# Nanobody substitutions against a MoaD/ThiS family protein

The target is a MoaD/ThiS family protein from a Chloroflexota bacterium.

Target sequence: MVKLILREKEYEVKPGMTLLSALQKISVIPESVIATRDGEMILDDEILKDGDVVKLIAVISGGDSFTTKDTKGH

Starting nanobody, numbered sequentially: EVQLQASGGGLVQPGGSLRLSCAASGISASDTIDSWYRQAPGKQREVVATILTGGITIYQDSVEGRFTISRDMAKNTVYLQMNSLKPEDTAVYFCNAFDFGRNLRDYWGQGTQVTVSS

All structures and outcomes here come from prediction, and no affinity has been measured.

## Round 1: Ile56Val/Phe98Trp/Phe100Tyr/Leu104His

In the binder's CDR2, Ile56 rests against target Thr68 and Asp70. In CDR3, Phe98 meets target Ile5 and Lys55, Phe100 covers target Asp38 and Gly39, and Leu104 touches target Val53. If we make these substitutions, do we lose predicted affinity?

No, we gain it, and this design becomes the template for further substitutions. The CDR3 residues keep their partners, Val56 only grazes target Asp70, and binder Glu46 gains a hydrogen bond to target Ser61. Larger aromatics with polar groups may suit these partly charged patches, but no single change can be credited.

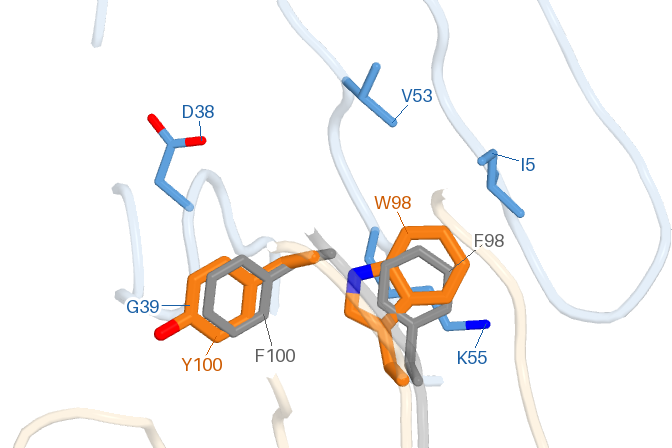
Phe98Trp/Phe100Tyr, with old side chains gray, new ones orange, and target Ile5, Asp38, Gly39, Val53 and Lys55 blue. In every panel, a dashed line is a polar contact in that particular model; the text follows the consensus of the predictions, so the two can differ.

## Round 2: Gly54Glu/Thr57Tyr/Ile58Gln/Tyr100Lys

Binder Gly54 brushes target Lys72, Thr57 brushes target Asp70 and Thr71, Ile58 leans on target Ile34, and Tyr100 covers target Asp38 and Gly39. Is the binder improved by these substitutions?

It appears not; predicted binding worsens sharply, and the template stays. The complex cannot be modelled reliably. Replacing both a hydrophobic and an aromatic contact with flexible polar side chains is a plausible cause.

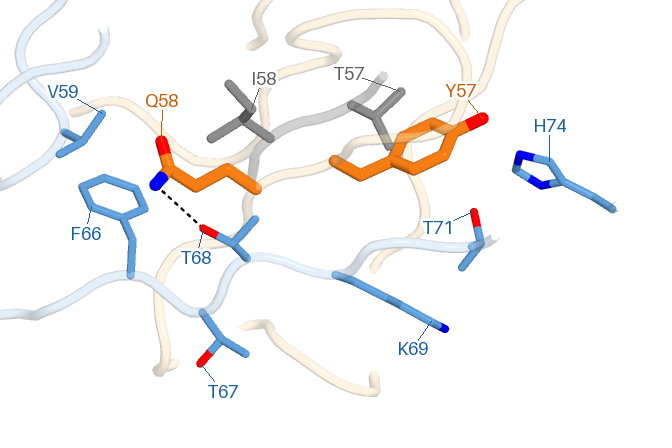
Thr57Tyr/Ile58Gln beside target Phe66, Thr67, Thr68, Lys69 and Thr71.

## Round 3: Gly55Glu/Tyr100Gln

Binder Gly55, in CDR2, has no lasting contact, while Tyr100 lies over target Asp38 and Gly39. If this pair were the only difference from the template, would predicted binding remain the same?

No, it would decrease greatly, so the pair is dropped. Glu55 forms a backbone hydrogen bond with target Thr71, and Gln100 bonds to the backbone of target Gly39. However, the binder's framework loses contacts with target Val59 and Ser61, and binder Asp106 nears the like-charged target Glu8. New hydrogen bonds may not compensate for these changes and the missing ring.

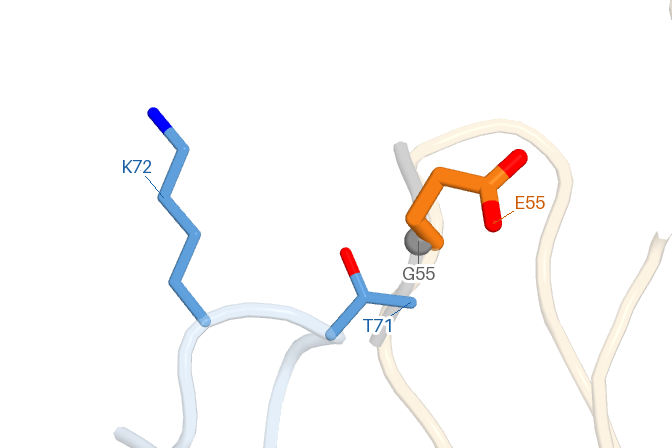
Gly55Glu near target Thr71 and Lys72.

## Round 4: Gly55Asn/Thr57Asn/Tyr100Ser

Binder Gly55 has no steady partner, Thr57 skims target Asp70 and Thr71, and Tyr100 covers target Asp38 and Gly39. Briefly: what do these substitutions do to predicted binding?

They impair it, and the template stands. Asn55 and Asn57 make backbone hydrogen bonds with target Thr71 and Lys69, respectively, but Ser100 scarcely reaches the patch that tyrosine covered. That lost packing may explain the decline.

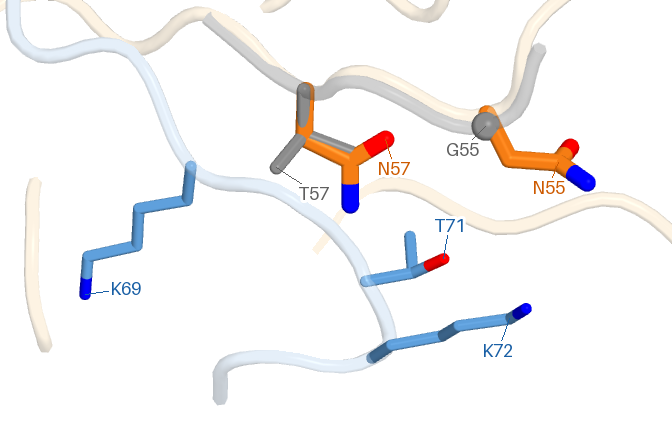
Gly55Asn/Thr57Asn alongside target Lys69, Thr71 and Lys72.

## Round 5: Ile33His/His104Val

Binder Ile33, in CDR1, sits against target Thr36 and Gly39, and His104 against target Val53. How does predicted binding shift, if at all, with this variant?

It shifts far downward, and neither substitution is kept. No dependable complex emerges. Position 104 has already accommodated both leucine and histidine, so suspicion leans toward the polar ring replacing Ile33, though neither change is tested alone.

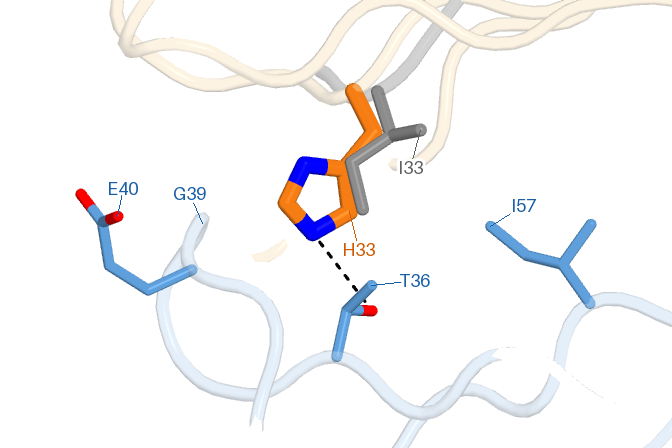
Ile33His facing target Thr36, Gly39, Glu40 and Ile57.

## Round 6: Thr57Trp/Asp106Ala

Binder Thr57 lightly touches target Asp70 and Thr71, and Asp106, in CDR3, forms a salt bridge with target Lys55. If we introduce these substitutions, should we expect the binder to improve?

No, expect a decline, so the template is retained. Trp57 spreads over target Lys69, Asp70 and Thr71, but Ala106 holds nothing, and binder Glu46 loses its bond to target Ser61. Losing the salt bridge probably outweighs the added packing.

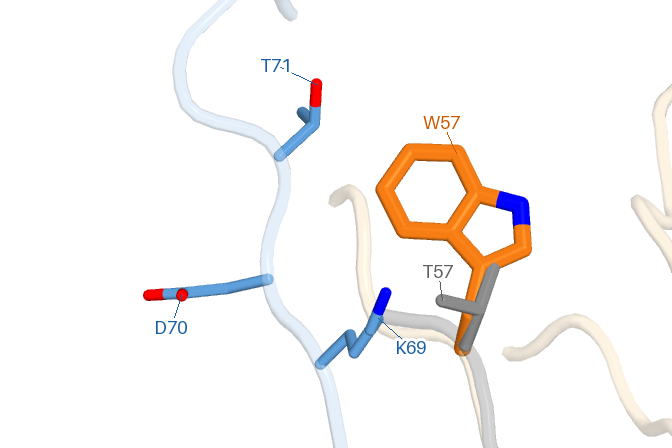
Thr57Trp with target Lys69, Asp70 and Thr71.

## Round 7: Tyr100Glu/Asp106Ser

Binder Tyr100 covers target Asp38 and Gly39, and Asp106 pairs with target Lys55. If we make these two substitutions, do we lose predicted affinity?

Yes, it falls steeply, and both are discarded. The binder finds no convincing placement. Glutamate would bring a negative charge near target Asp38, while serine cannot make the salt bridge, so both changes may contribute.

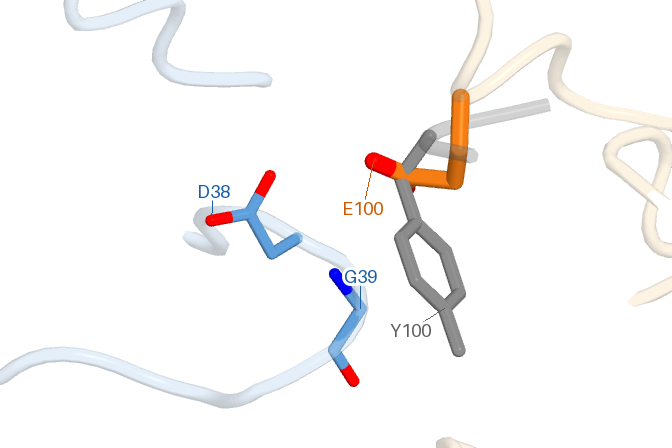
Tyr100Glu next to target Asp38 and Gly39.

## Round 8: Gly55Asp/Val56Ile/Asp106Gln

Binder Gly55 has no stable contact, Val56 grazes target Asp70, and Asp106 bridges to target Lys55. Is the binder improved by this combination?

It appears not; predicted binding is much worse, and the template is unchanged. The model settles on no reliable arrangement. Ile56 merely restores the starting residue, and removing the charge at 106 seems the likeliest cause.

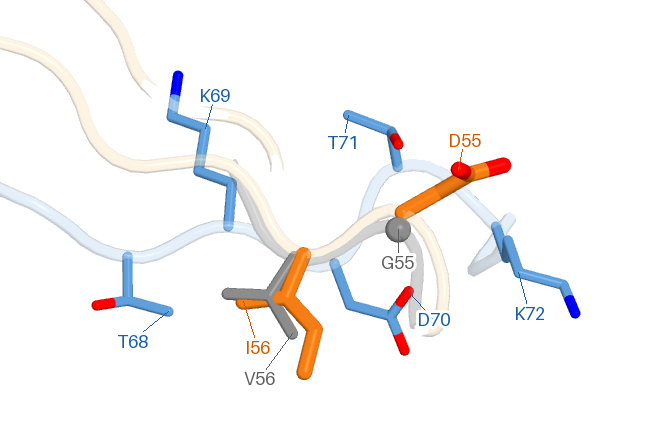
Gly55Asp/Val56Ile beside target Thr68 through Lys72.

## Round 9: Gly54Lys/Asn103Ser

Binder Gly54 just reaches target Lys72, and Asn103, in CDR3, has no regular partner. If these substitutions were the only difference from the template, would predicted binding remain the same?

No, it would increase, making this the new template. Lys54 lies against target Glu40 and forms a salt bridge with it, while Ser103 remains out of steady contact. The new charge pair is the probable reason, although it is not tested separately.

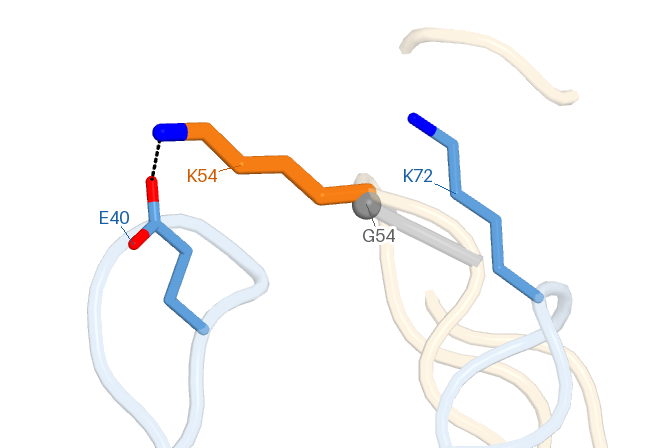
Gly54Lys with target Glu40 and Lys72.

## Round 10: Thr53Ile/Ile58Leu/Trp98Gln

Binder Thr53, in CDR2, shares a backbone hydrogen bond with target Gly39. Ile58 nestles among target Ile34, Phe66 and Thr68, and Trp98 spans target Ile5, Val53 and Lys55. Briefly: how do these substitutions affect predicted binding?

They impair it severely and are not carried forward. No trustworthy complex is predicted. Glutamine lacks tryptophan's broad face for this largely nonpolar patch, which may be the main cost.

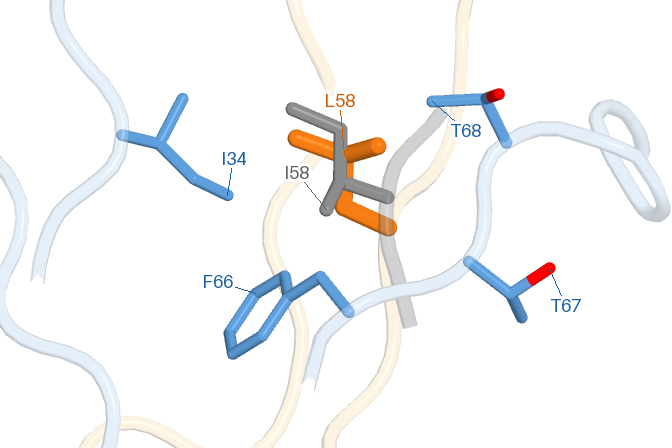
Ile58Leu among target Ile34, Phe66, Thr67 and Thr68.

## Round 11: Ala29Ile/Thr53Lys/Gly55Asp

Binder Ala29, in CDR1, makes no steady contact. Thr53 bonds through its backbone to target Gly39, and in this template Gly55 does likewise with target Thr71. Which way does predicted binding shift, if at all, with this variant?

It shifts upward, and the variant becomes the template. Lys53 keeps the backbone bond and takes over the salt bridge to target Glu40 from binder Lys54. Ile29 gains no partner, and Asp55 only skims target Lys69 through Thr71. Position 53 may reach Glu40 more favorably, but the contacts do not settle why this trade helps.

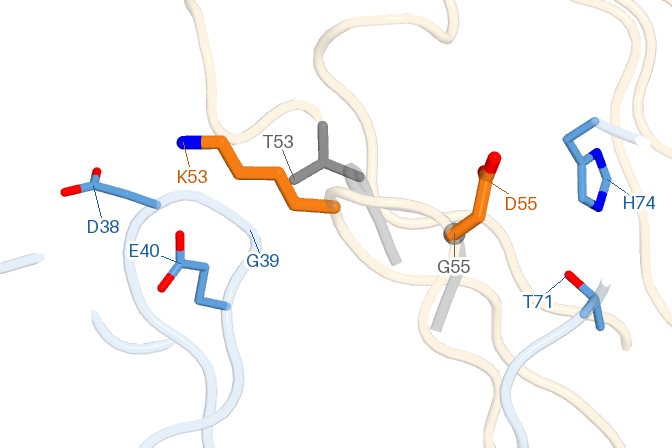
Thr53Lys/Gly55Asp near target Asp38, Gly39, Glu40 and Thr71.

## Round 12: Leu52Thr/Thr57Leu/Tyr59Phe/Asp106Asn

In the binder's CDR2, Leu52 brushes target Thr36, Gly39 and Met41, while Thr57 and Tyr59 bond to the backbones of target Lys69 and Thr67, respectively. Asp106 pairs with target Lys55. If we introduce these substitutions, should we expect improvement?

No, expect a large decline; the template stays. Leu57 and Phe59 preserve the backbone pairing, but Asn106 offers target Lys55 only a hydrogen bond. Binder Lys53 loses its bridge to target Glu40, and Trp98 leaves target Val53. A new bridge from binder Glu64 to target Lys69 apparently cannot compensate.

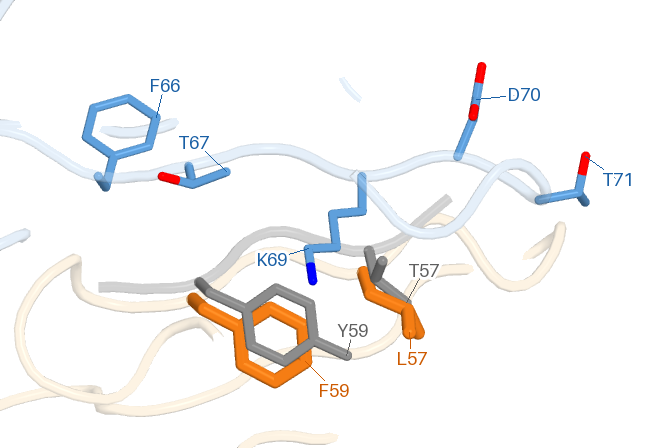
Thr57Leu/Tyr59Phe along target Phe66, Thr67 and Lys69 through Thr71.

## Round 13: Thr50Ser/Val56Glu/Thr57Ile/Ile58Thr

In the binder's CDR2, Thr50 grazes target Ile57, and Val56 grazes target Thr68 and Lys69. Thr57 hydrogen-bonds to target Lys69, and Ile58 rests on target Ile34 and Phe66. If we make these substitutions, do we lose predicted affinity?

No, it is roughly kept, but without a gain the template remains. Ser50 and Glu56 make only light contacts, and Ile57 loses the hydrogen bonds. Thr58, branched like isoleucine, keeps both partners and adds target Thr68, while binder Glu64 bonds to target Thr67. Gains and losses may cancel.

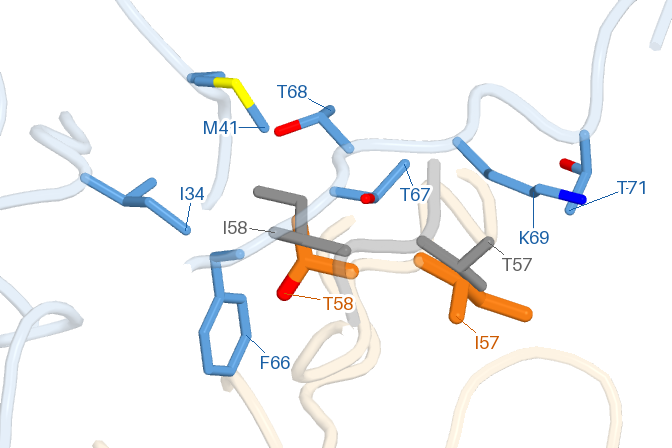
Thr57Ile/Ile58Thr with target Ile34, Met41 and Phe66 through Lys69.

## Round 14: Thr50Trp/Asp55Asn/Thr57Asn/Tyr100Arg

Binder Thr50 skims target Ile57, Asp55 skims target Lys69 through Thr71, Thr57 bonds to target Lys69, and Tyr100 covers target Asp38 and Gly39. Is the binder improved by these changes?

It appears not; predicted binding worsens greatly, and the set is dropped. No credible complex results. Tryptophan may crowd position 50, and arginine, despite the nearby acid, may not replace the tyrosine ring.

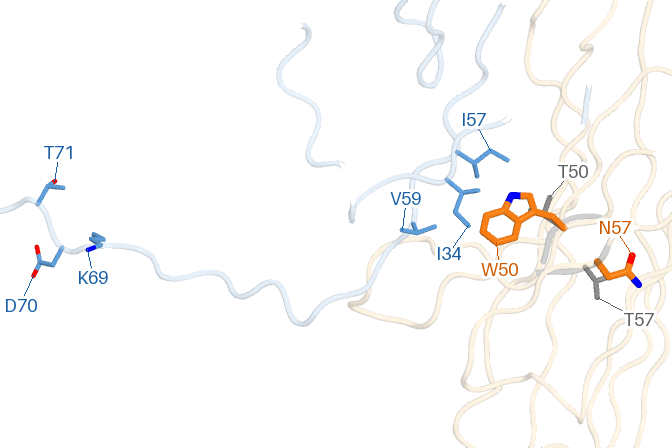
Thr50Trp/Thr57Asn near target Ile34, Ile57, Val59 and Lys69 through Thr71.

## Round 15: Asp55Pro/Ile58Leu/Tyr59Leu/Asp106Ile

Binder Asp55 brushes target Lys69 through Thr71, and Ile58 meets target Ile34 and Phe66. Tyr59 bonds to target Thr67 and leans on target Lys69, while Asp106 bridges to target Lys55. If these substitutions were the only difference from the template, would predicted binding remain the same?

No, it would drop sharply, so the template holds. The binder's placement becomes uncertain. The salt bridge is again impossible, and proline may also distort CDR2.

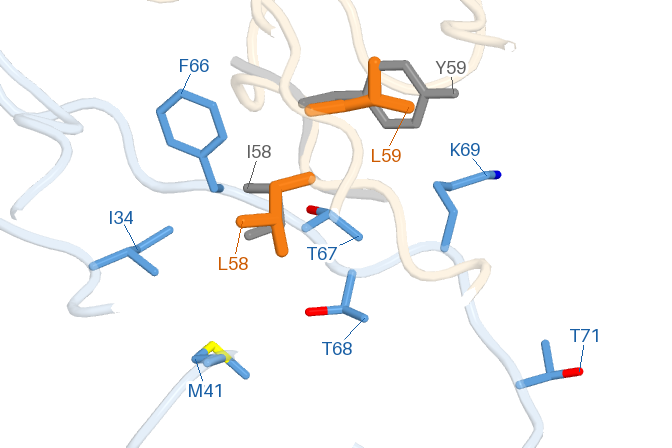
Ile58Leu/Tyr59Leu beside target Ile34, Met41 and Phe66 through Lys69.

## Round 16: Ile58Leu/Arg105Lys

Binder Ile58 contacts target Ile34 and Phe66, and Arg105, in CDR3, has no steady partner. Briefly: what does this pair do to predicted binding?

It has no meaningful effect and is not adopted. Leu58 keeps both hydrophobic partners, Lys105 stays free, and binder Asp61 gains a hydrogen bond to target Thr67. Leucine is therefore unlikely to explain the losses in rounds 10 and 15 by itself.

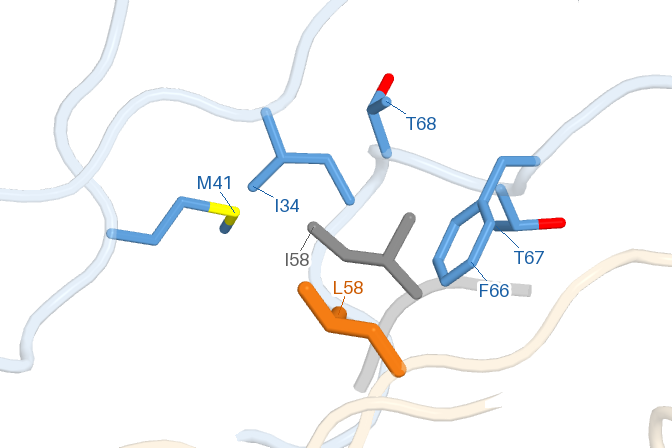
Ile58Leu against target Ile34, Met41, Phe66, Thr67 and Thr68.

## What the predictions favor

The best design comes from round 11 and also carries the substitutions of rounds 1 and 9. Its interface is confidently modelled, and it is predicted to bind far better than the start.

Final sequence: EVQLQASGGGLVQPGGSLRLSCAASGISISDTIDSWYRQAPGKQREVVATILKKDVTIYQDSVEGRFTISRDMAKNTVYLQMNSLKPEDTAVYFCNAWDYGRSHRDYWGQGTQVTVSS

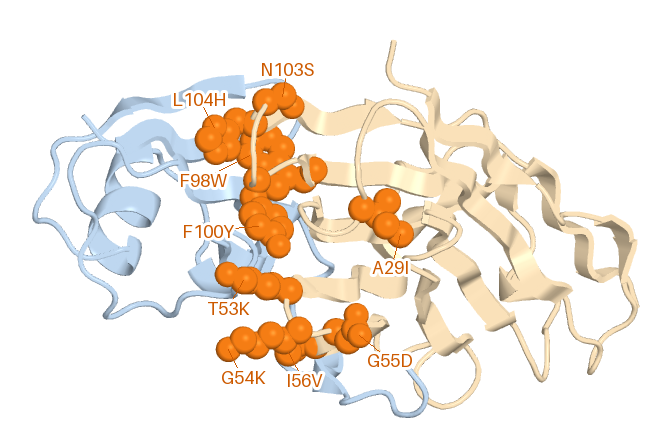
The final complex, with the target pale blue, the binder pale orange, and side chains that differ from the start as orange spheres.

In the binder's CDR3, the predictions favor a large aromatic at 98 over target Ile5, Val53 and Lys55, another aromatic at 100 over target Asp38 and Gly39, and aspartate at 106 facing target Lys55. In CDR2, they favor a lysine that reaches target Glu40, from position 53 in the best design.

Binder residues 57, 59 and 61 pair through their backbones with target Lys69, Thr67 and Ser65. Between them, position 58 accepts isoleucine, leucine or threonine against target Ile34 and Phe66. Hydrophobic Ile33 against target Thr36 and Gly39, and framework Val47 against target Ile57, Val59 and Phe66, also look worth keeping. Binder position 56 appears more forgiving.

Above all, the predictions argue against a non-aromatic residue at 100 or a neutral one at 106. Every variant with either fares worse, even when it gains contacts elsewhere, although each also carries other substitutions.